Target, the LexA repressor from Pseudomonadota (possibly a single domain): MTPRQEQVLAFVRRFKAENQMPPTRMEIAAHFGFRSPNAAEEHLRALAKKGHVFLKPNCARGIYVTGD

Starting nanobody, numbered sequentially along the chain: DVQLVESGGGSVQAGGSLRLSCAASGKTSSIYTMGWFRQAPGKEREGVAAGLTRLGTTYYADSVKGRFTVSLDNAENTVYLQMNSLKPEDTALYYCAAKDFFSLRALRPEKYDYWGQGTQVTVSS

Modelled complex:
């Protein structure tokens, strides 16, 4: 994982611990200062390709950390 | 750390309006959630209105929907509460609160890290 991918994964875990649900792409983008939720989606897809998360289709909060 | 200072409280007759302000100072770039709470004598502190600073999402207690509006001024690190159509039941000490992370349960006081000293709102019939 790249350092930014590690940071995104850590944010997803913290957000879930604090709020009892995963973040949306917009919440990820707001945290990291991304221009749009599309940038958050790109990072999530990279994590999913590496097997770190499962992304449920058509679900705004459908981010599930593997091994959780 | 973060310091919160409320202002704008006072006494008004029922049906009147007040605008509360809460200025945040200190390490404000870490603040992601701000909210307004109130406590009347003999009652528990309750959430009134709150917002997510960067997303603009807002939350309201059912008892104030349509009458109160929370707004955020990121440039001034200030949150406002516009209170219209005030009722005697709105009489309370009003607190500003802030959290250094997102809170989707933004009307729950136990989720907040920083609190102001409060400003009194009194609505007479």
């Amino acid at each position: 994982m790249t350092p930014r991918q590690e940071q995104v994964l850590a944010f997803v875990r913290r957000f879930k611990a604090e709020n009892q649900m995963p973040p949306t792409r917009m919440e990820i983008a707001a945290h990291f200062g991304f221009r749009s939720p599309n940038a958050a989606e790109e990072h999530l897809r990279a994590l999913a390709k590496k097997g770190h998360v499962f992304l449920k289709p058509n679900c705004a909060r459908g981010i599930y950390v593997t091994g959780d | 750390d973060v310091q919160l200072v409320e202002s704008g409280g006072g006494s008004v007759q029922a049906g009147g309006s007040l605008r509360l302000s809460c200025a945040a100072s200190g390490k404000t770039s870490s603040i992601y959630t701000m909210g307004w709470f109130r406590q009347a004598p003999g009652k528990e502190r309750e959430g009134v209105a709150a917002g997510l600073t960067r997303l603009g999402t807002t939350y309201y207690a059912d008892s104030v929907k349509g009458r109160f509006t929370v707004s955020l001024d990121n440039a001034e690190n200030t949150v406002y509460l516009q209170m219209n159509s005030l009722k005697p039941e709105d009489t309370a000490l009003y607190y500003c609160a802030a959290k250094d992370f997102f809170s989707l349960r933004a009307l729950r006081p136990e989720k907040y890290d920083y609190w102001g000293q409060g400003t009194q709102v009194t609505v007479s019939s």

All structures and outcomes here come from computer prediction, not from experiment.

## Mutant 1: F101Q, S103N

With F101Q and S103N in CDR3, predicted binding is far weaker than for the starting design, our initial reference. Binder Phe101 normally lies against target Phe11, Arg14, Phe15 and Glu18, while Ser103 only grazes target Asn19. The mutant has no reliable pose, plausibly because polar glutamine cannot replace a ring on this partly aromatic helical surface.

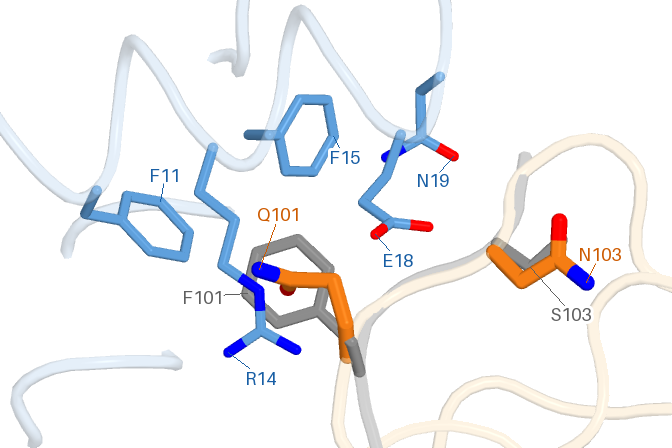
F101Q and S103N near target Phe11, Arg14, Phe15, Glu18 and Asn19, with old side chains gray, new ones orange and target residues blue. Throughout, dashed lines are the polar contacts of just the one model drawn; the discussion ignores those that don't recur across predictions.

## Mutant 2: D100T, F101V

D100T with F101V leaves the modelled interface about as good as before. Binder residue 100 trades its salt bridge with target Arg14 for hydrogen bonds. Val101 keeps target Arg14 and Glu18 but loses both phenylalanines. New contacts elsewhere, including a hydrogen bond from binder Arg54 to the target's His31 backbone, may compensate.

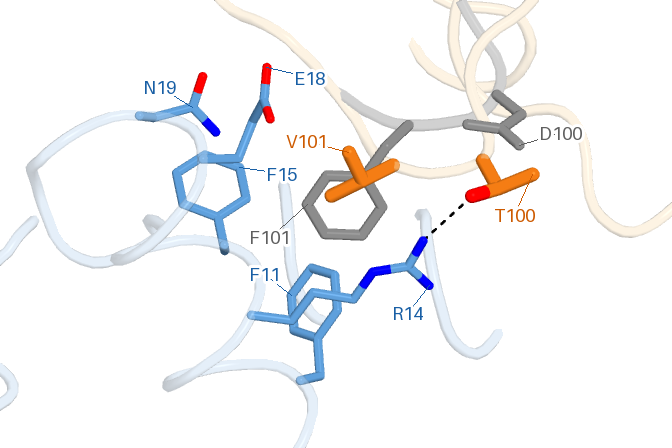
F101V and D100T beside target Phe11, Arg14, Phe15 and Glu18.

## Mutant 3: L55Y, D100T

The pair L55Y and D100T is computed to be strongly unfavorable. In the reference, CDR2's Leu55 rests on target Met26, Glu27 and Ala30, but this mutant cannot be placed with confidence. Since D100T was tolerated in mutant 2, the bulkier tyrosine is the likelier cause.

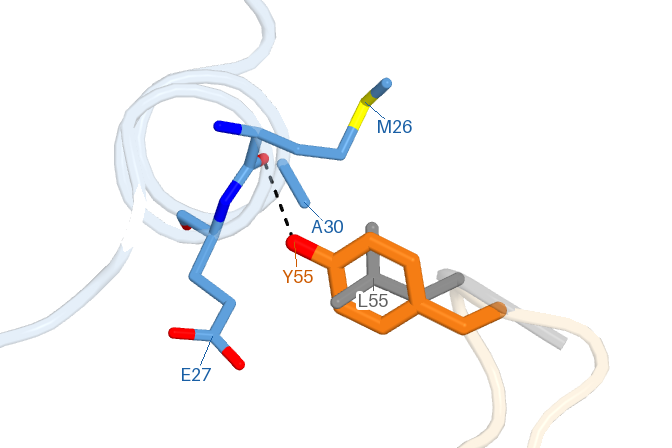
L55Y beside target Met26, Glu27 and Ala30.

## Mutant 4: L55A, F101D

Combining L55A and F101D makes predicted binding much weaker, and no dependable pose emerges. Alanine shortens the binder's reach toward target Met26, Glu27 and Ala30, while aspartate would put a negative charge near target Glu18 and the aromatic rings. Either could be responsible.

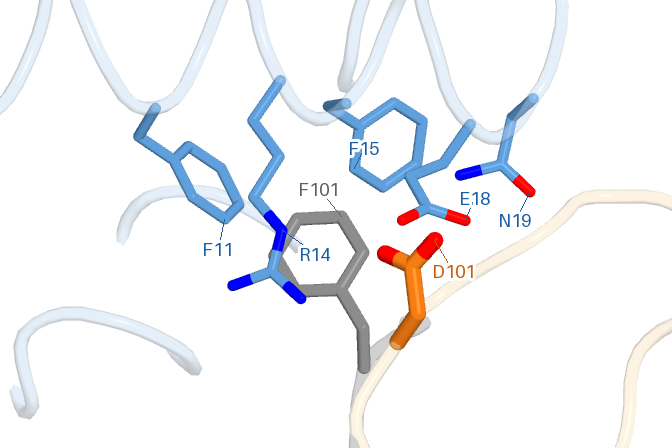
F101D, laid onto the reference pose, near target Phe11, Arg14, Phe15 and Glu18.

## Mutant 5: T57S, F102I

T57S plus F102I is computed to be roughly neutral. CDR2 residue 57 has no lasting target contact either way. Binder Phe102 spans target Phe11, Phe15 and Glu27, and isoleucine retains only Phe15 of these, though the backbone hydrogen bond to target Asn19 survives. Binder Tyr32 also loses its hydrogen bond to target His31, so these contacts appear dispensable here.

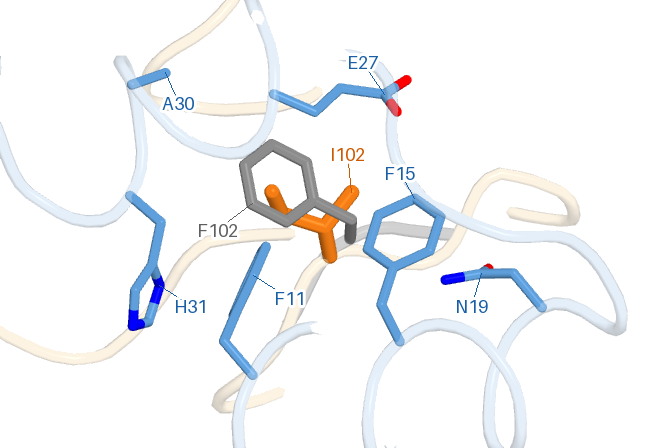
F102I among target Phe11, Phe15, Asn19 and Glu27.

## Mutant 6: S29D, T53V

The modelled interface deteriorates with S29D in CDR1 and T53V in CDR2. Neither position steadily touches the target before or after, so the contacts offer no explanation.

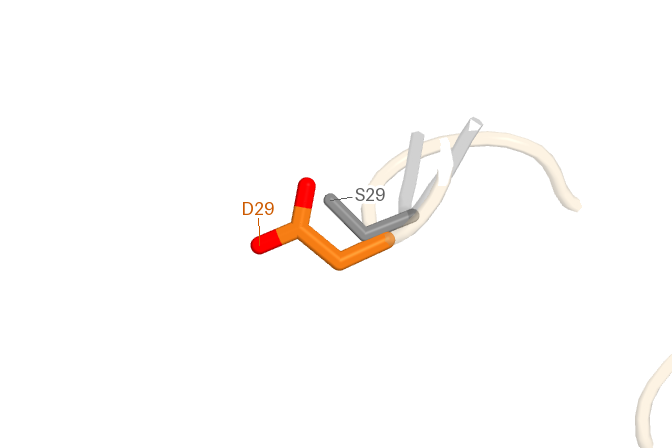
S29D, with no target residue close enough to be drawn.

## Mutant 7: R54G, D100N

Predicted binding is essentially unchanged by R54G and D100N. Binder Gly54 gives up a marginal contact with target Ala30, and neutral Asn100 merely brushes target Arg14. As in mutant 2, the salt bridge seems to be optional.

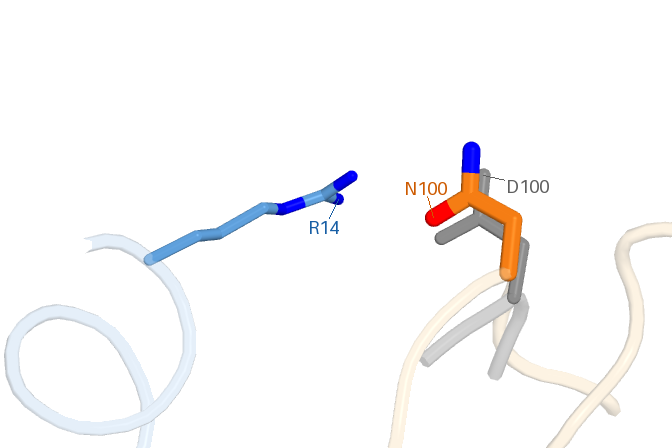
D100N beside target Arg14.

## Mutant 8: F101K, L104E

A mutant carrying F101K and L104E is predicted to bind far more weakly. Binder Leu104 normally nestles against target Phe15, Asn19 and Met21, with its backbone hydrogen-bonded to Asn19. Both changes put charges where hydrophobic side chains were covering the target, which probably explains why no convincing pose is found.

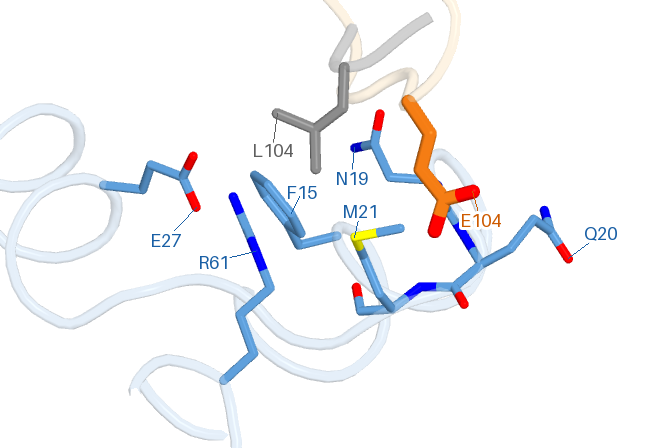
L104E, laid onto the reference pose, near target Phe15, Asn19 and Met21.

## Mutant 9: T28I, F102P

T28I together with F102P is computed to be unfavorable. CDR1 residue 28 stays clear of the target. Binder Pro102 keeps target Phe11, Phe15 and the Asn19 hydrogen bond but loses Glu27, and binder Arg54 gains a bond to the His31 backbone. Ile102 lost more contacts without penalty, so proline's rigidity or T28I may be the cause.

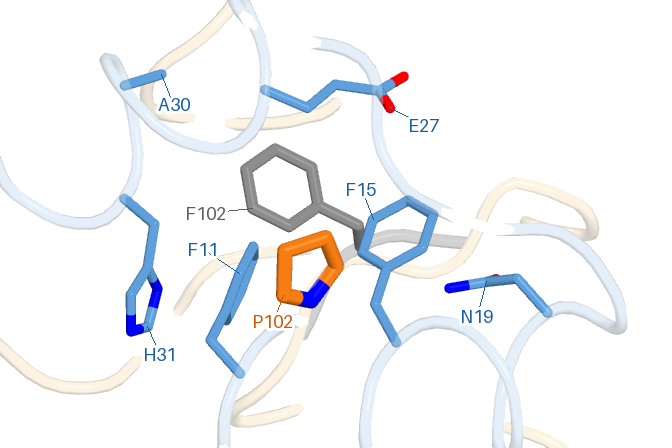
F102P among target Phe11, Phe15, Asn19 and Glu27.

## Mutant 10: R54S, S103T

Predicted binding is weaker with R54S and S103T. Binder residue 54 still skims target Ala30, and Thr103 lightly touches target Glu18 as well as Asn19. Binder Lys99 adds packing and Lys111 a salt bridge with Glu18, so the contacts do not account for the decline.

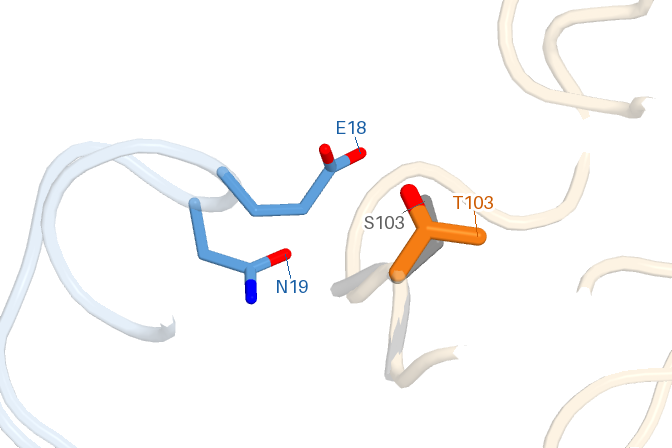
S103T beside target Glu18 and Asn19.

## Mutant 11: F101L, F102L

With F101L and F102L, the modelled interface deteriorates. Binder Leu101 loses target Phe15 and Leu102 loses target Phe11, despite new contacts from binder Lys99 and Lys111 to Glu18. Each ring was replaced without penalty in an earlier mutant, but removing both may leave the target's phenylalanines too thinly covered.

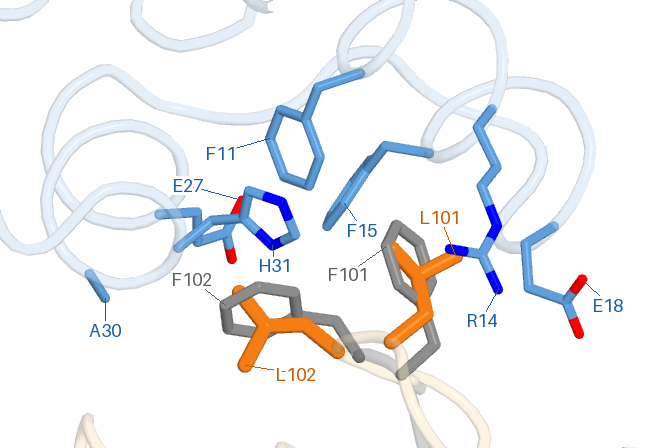
F101L and F102L facing target Phe11, Arg14, Phe15, Glu18 and Glu27.

## Mutant 12: F102R, L104D

F102R and L104D are computed to be highly unfavorable together. The prediction no longer settles on a pose. As in mutant 8, the likely problem is the cost of burying charges against a hydrophobic surface, here target Phe11, Phe15 and Met21.

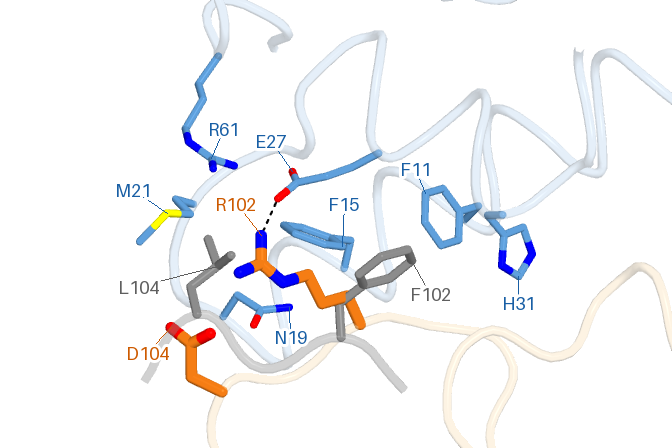
F102R and L104D near target Phe11, Phe15, Asn19 and Met21.

## Mutant 13: K99H, R105F

With K99H and R105F in CDR3, predicted binding is stronger, and this becomes the reference. Binder His99 replaces lysine's salt bridge to target Glu18 with a hydrogen bond. Arg105 had no stable contact, whereas Phe105 lies against target Asn19, and binder Arg54 bonds to the His31 backbone. The added ring may help by extending the contact surface, though its effect is not isolated.

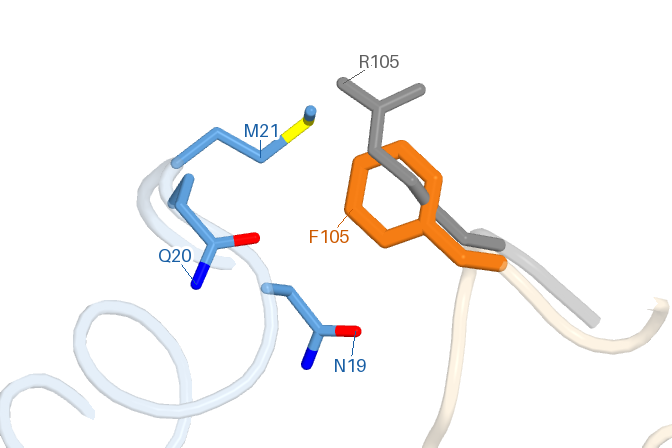
R105F beside target Asn19, Gln20 and Met21.

## Mutant 14: T53V, F105L

T53V with F105L makes the modelled interface deteriorate sharply. Binder Leu105 loses the contact with target Asn19, suggesting that a flat ring suits this spot. However, Val53, which still makes no steady contact, also appeared in unfavorable mutant 6 and may share the blame.

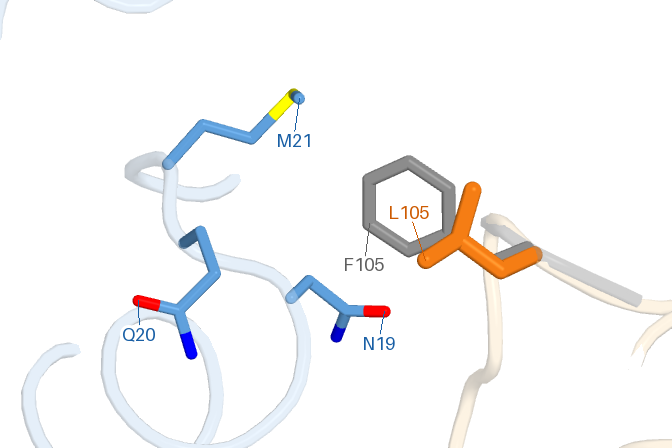
F105L beside target Asn19, Gln20 and Met21.

## Mutant 15: S29P, Y32K

The CDR1 changes S29P and Y32K are computed to be favorable and are carried forward. Binder Pro29 stays off the target, and Lys32 only grazes target His31, where tyrosine had packed and hydrogen-bonded. Binder Phe102 gains target Ala30, while Arg54 loses its bond to His31. These contacts do not readily explain the gain, although proline might stiffen the loop.

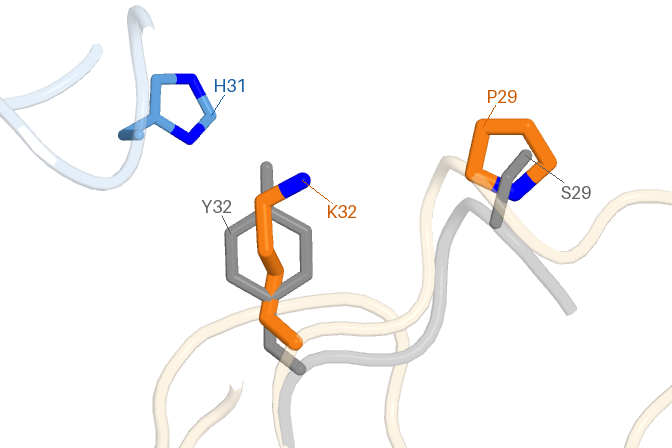
Y32K and S29P, shown with target His31.

## Mutant 16: F102Y, S103T

Adding F102Y and S103T improves the modelled interface, giving a new reference. Binder Tyr102 keeps target Phe11, His31 and the Asn19 backbone bond, gives up Phe15 and Ala30, and gains a hydrogen bond to His31, presumably through its hydroxyl. Thr103 lightly touches target Glu18 and Asn19. Binder Leu55 shifts from target Met26 to His31, and His99 settles against Glu18. Since S103T was part of unfavorable mutant 10, tyrosine is the more plausible contributor.

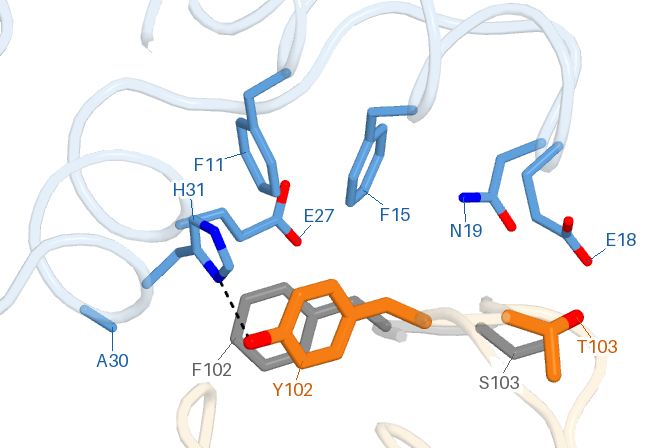
F102Y and S103T among target Phe11, Phe15, Glu18, Asn19 and His31.

## Mutant 17: F101L, F105M

With F101L and F105M, the nanobody is predicted to bind much more weakly. Binder Leu101 retains only target Glu18, and Met105 scarcely reaches Asn19. Binder Tyr102 picks up target Phe15, and Thr103 and Lys111 engage Glu18, but this apparently cannot make up for the lost rings.

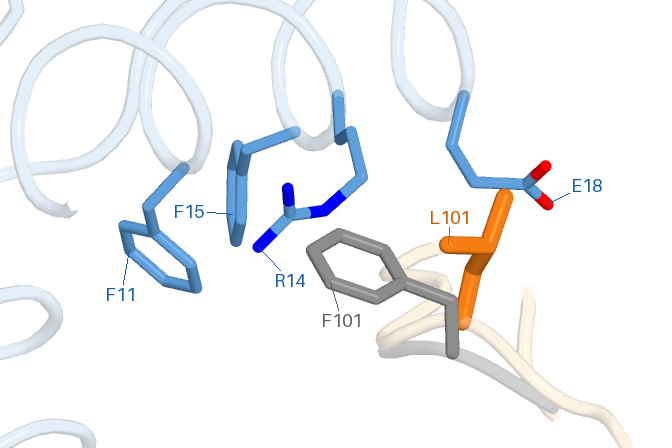
F101L beside target Phe11, Arg14, Phe15 and Glu18.

## Mutant 18: F101S, Y102D

Predicted binding is far weaker with F101S and Y102D, and the pose becomes uncertain. Small polar or charged side chains presumably cannot cover the surface from target Phe11 and Phe15 to His31 as the binder's rings did.

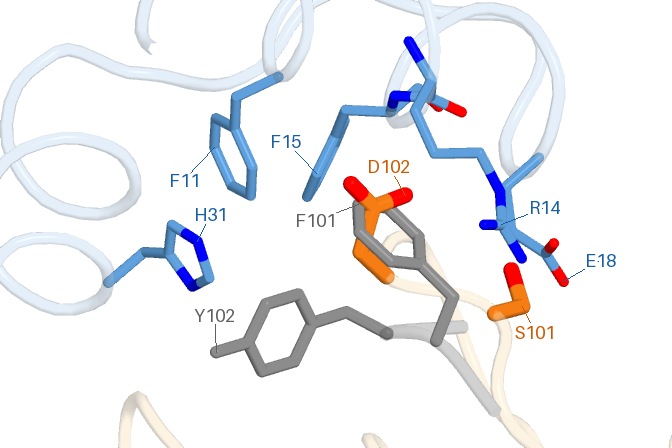
Y102D and F101S, laid onto the reference pose, near target Phe11, Phe15 and His31.

## What the predictions favor

Mutant 16 is the best design overall, carrying S29P, Y32K, K99H, F102Y, S103T and R105F. Its interface is confidently modelled, and its predicted binding is far stronger than that of the starting design.

Final sequence: DVQLVESGGGSVQAGGSLRLSCAASGKTPSIKTMGWFRQAPGKEREGVAAGLTRLGTTYYADSVKGRFTVSLDNAENTVYLQMNSLKPEDTALYYCAAHDFYTLFALRPEKYDYWGQGTQVTVSS

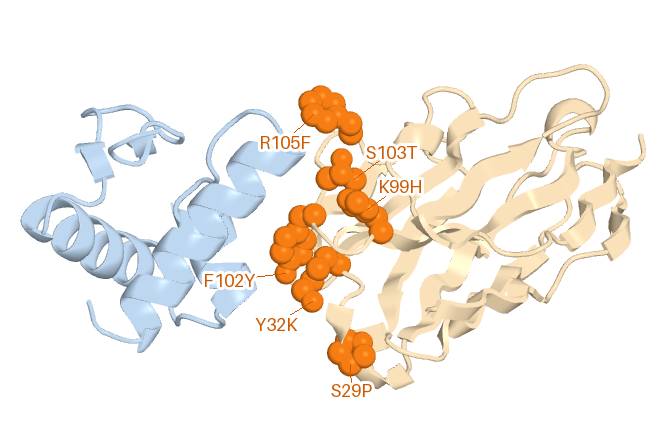
The final complex, with the target pale blue, the binder pale orange and side chains that differ from the start as orange spheres.

The predictions favor an aromatic, largely hydrophobic CDR3 laid against the target's helices. Binder Phe101 covers target Phe11, Arg14, Phe15 and Glu18. Tyr102 reaches Phe11 and hydrogen-bonds to His31, Leu104 covers Phe15 and Met21, and Phe105 rests on Asn19. The backbones of binder residues 102 and 104 also bond to Asn19, making it a central anchor.

Around this core, the best model has binder His99 hydrogen-bonding to target Glu18, Leu55 against Glu27 and His31, and Arg54 bonding to the His31 backbone. Salt bridges from binder positions 99 and 100 appear unnecessary.

Avoid charges at binder positions 101, 102 and 104, polar replacements for Phe101, and removing several rings at once. Mutants that replaced Leu55 or Phe105, or carried T53V, also fared poorly in the predictions. All changes came in pairs, so these single-position preferences remain inferences.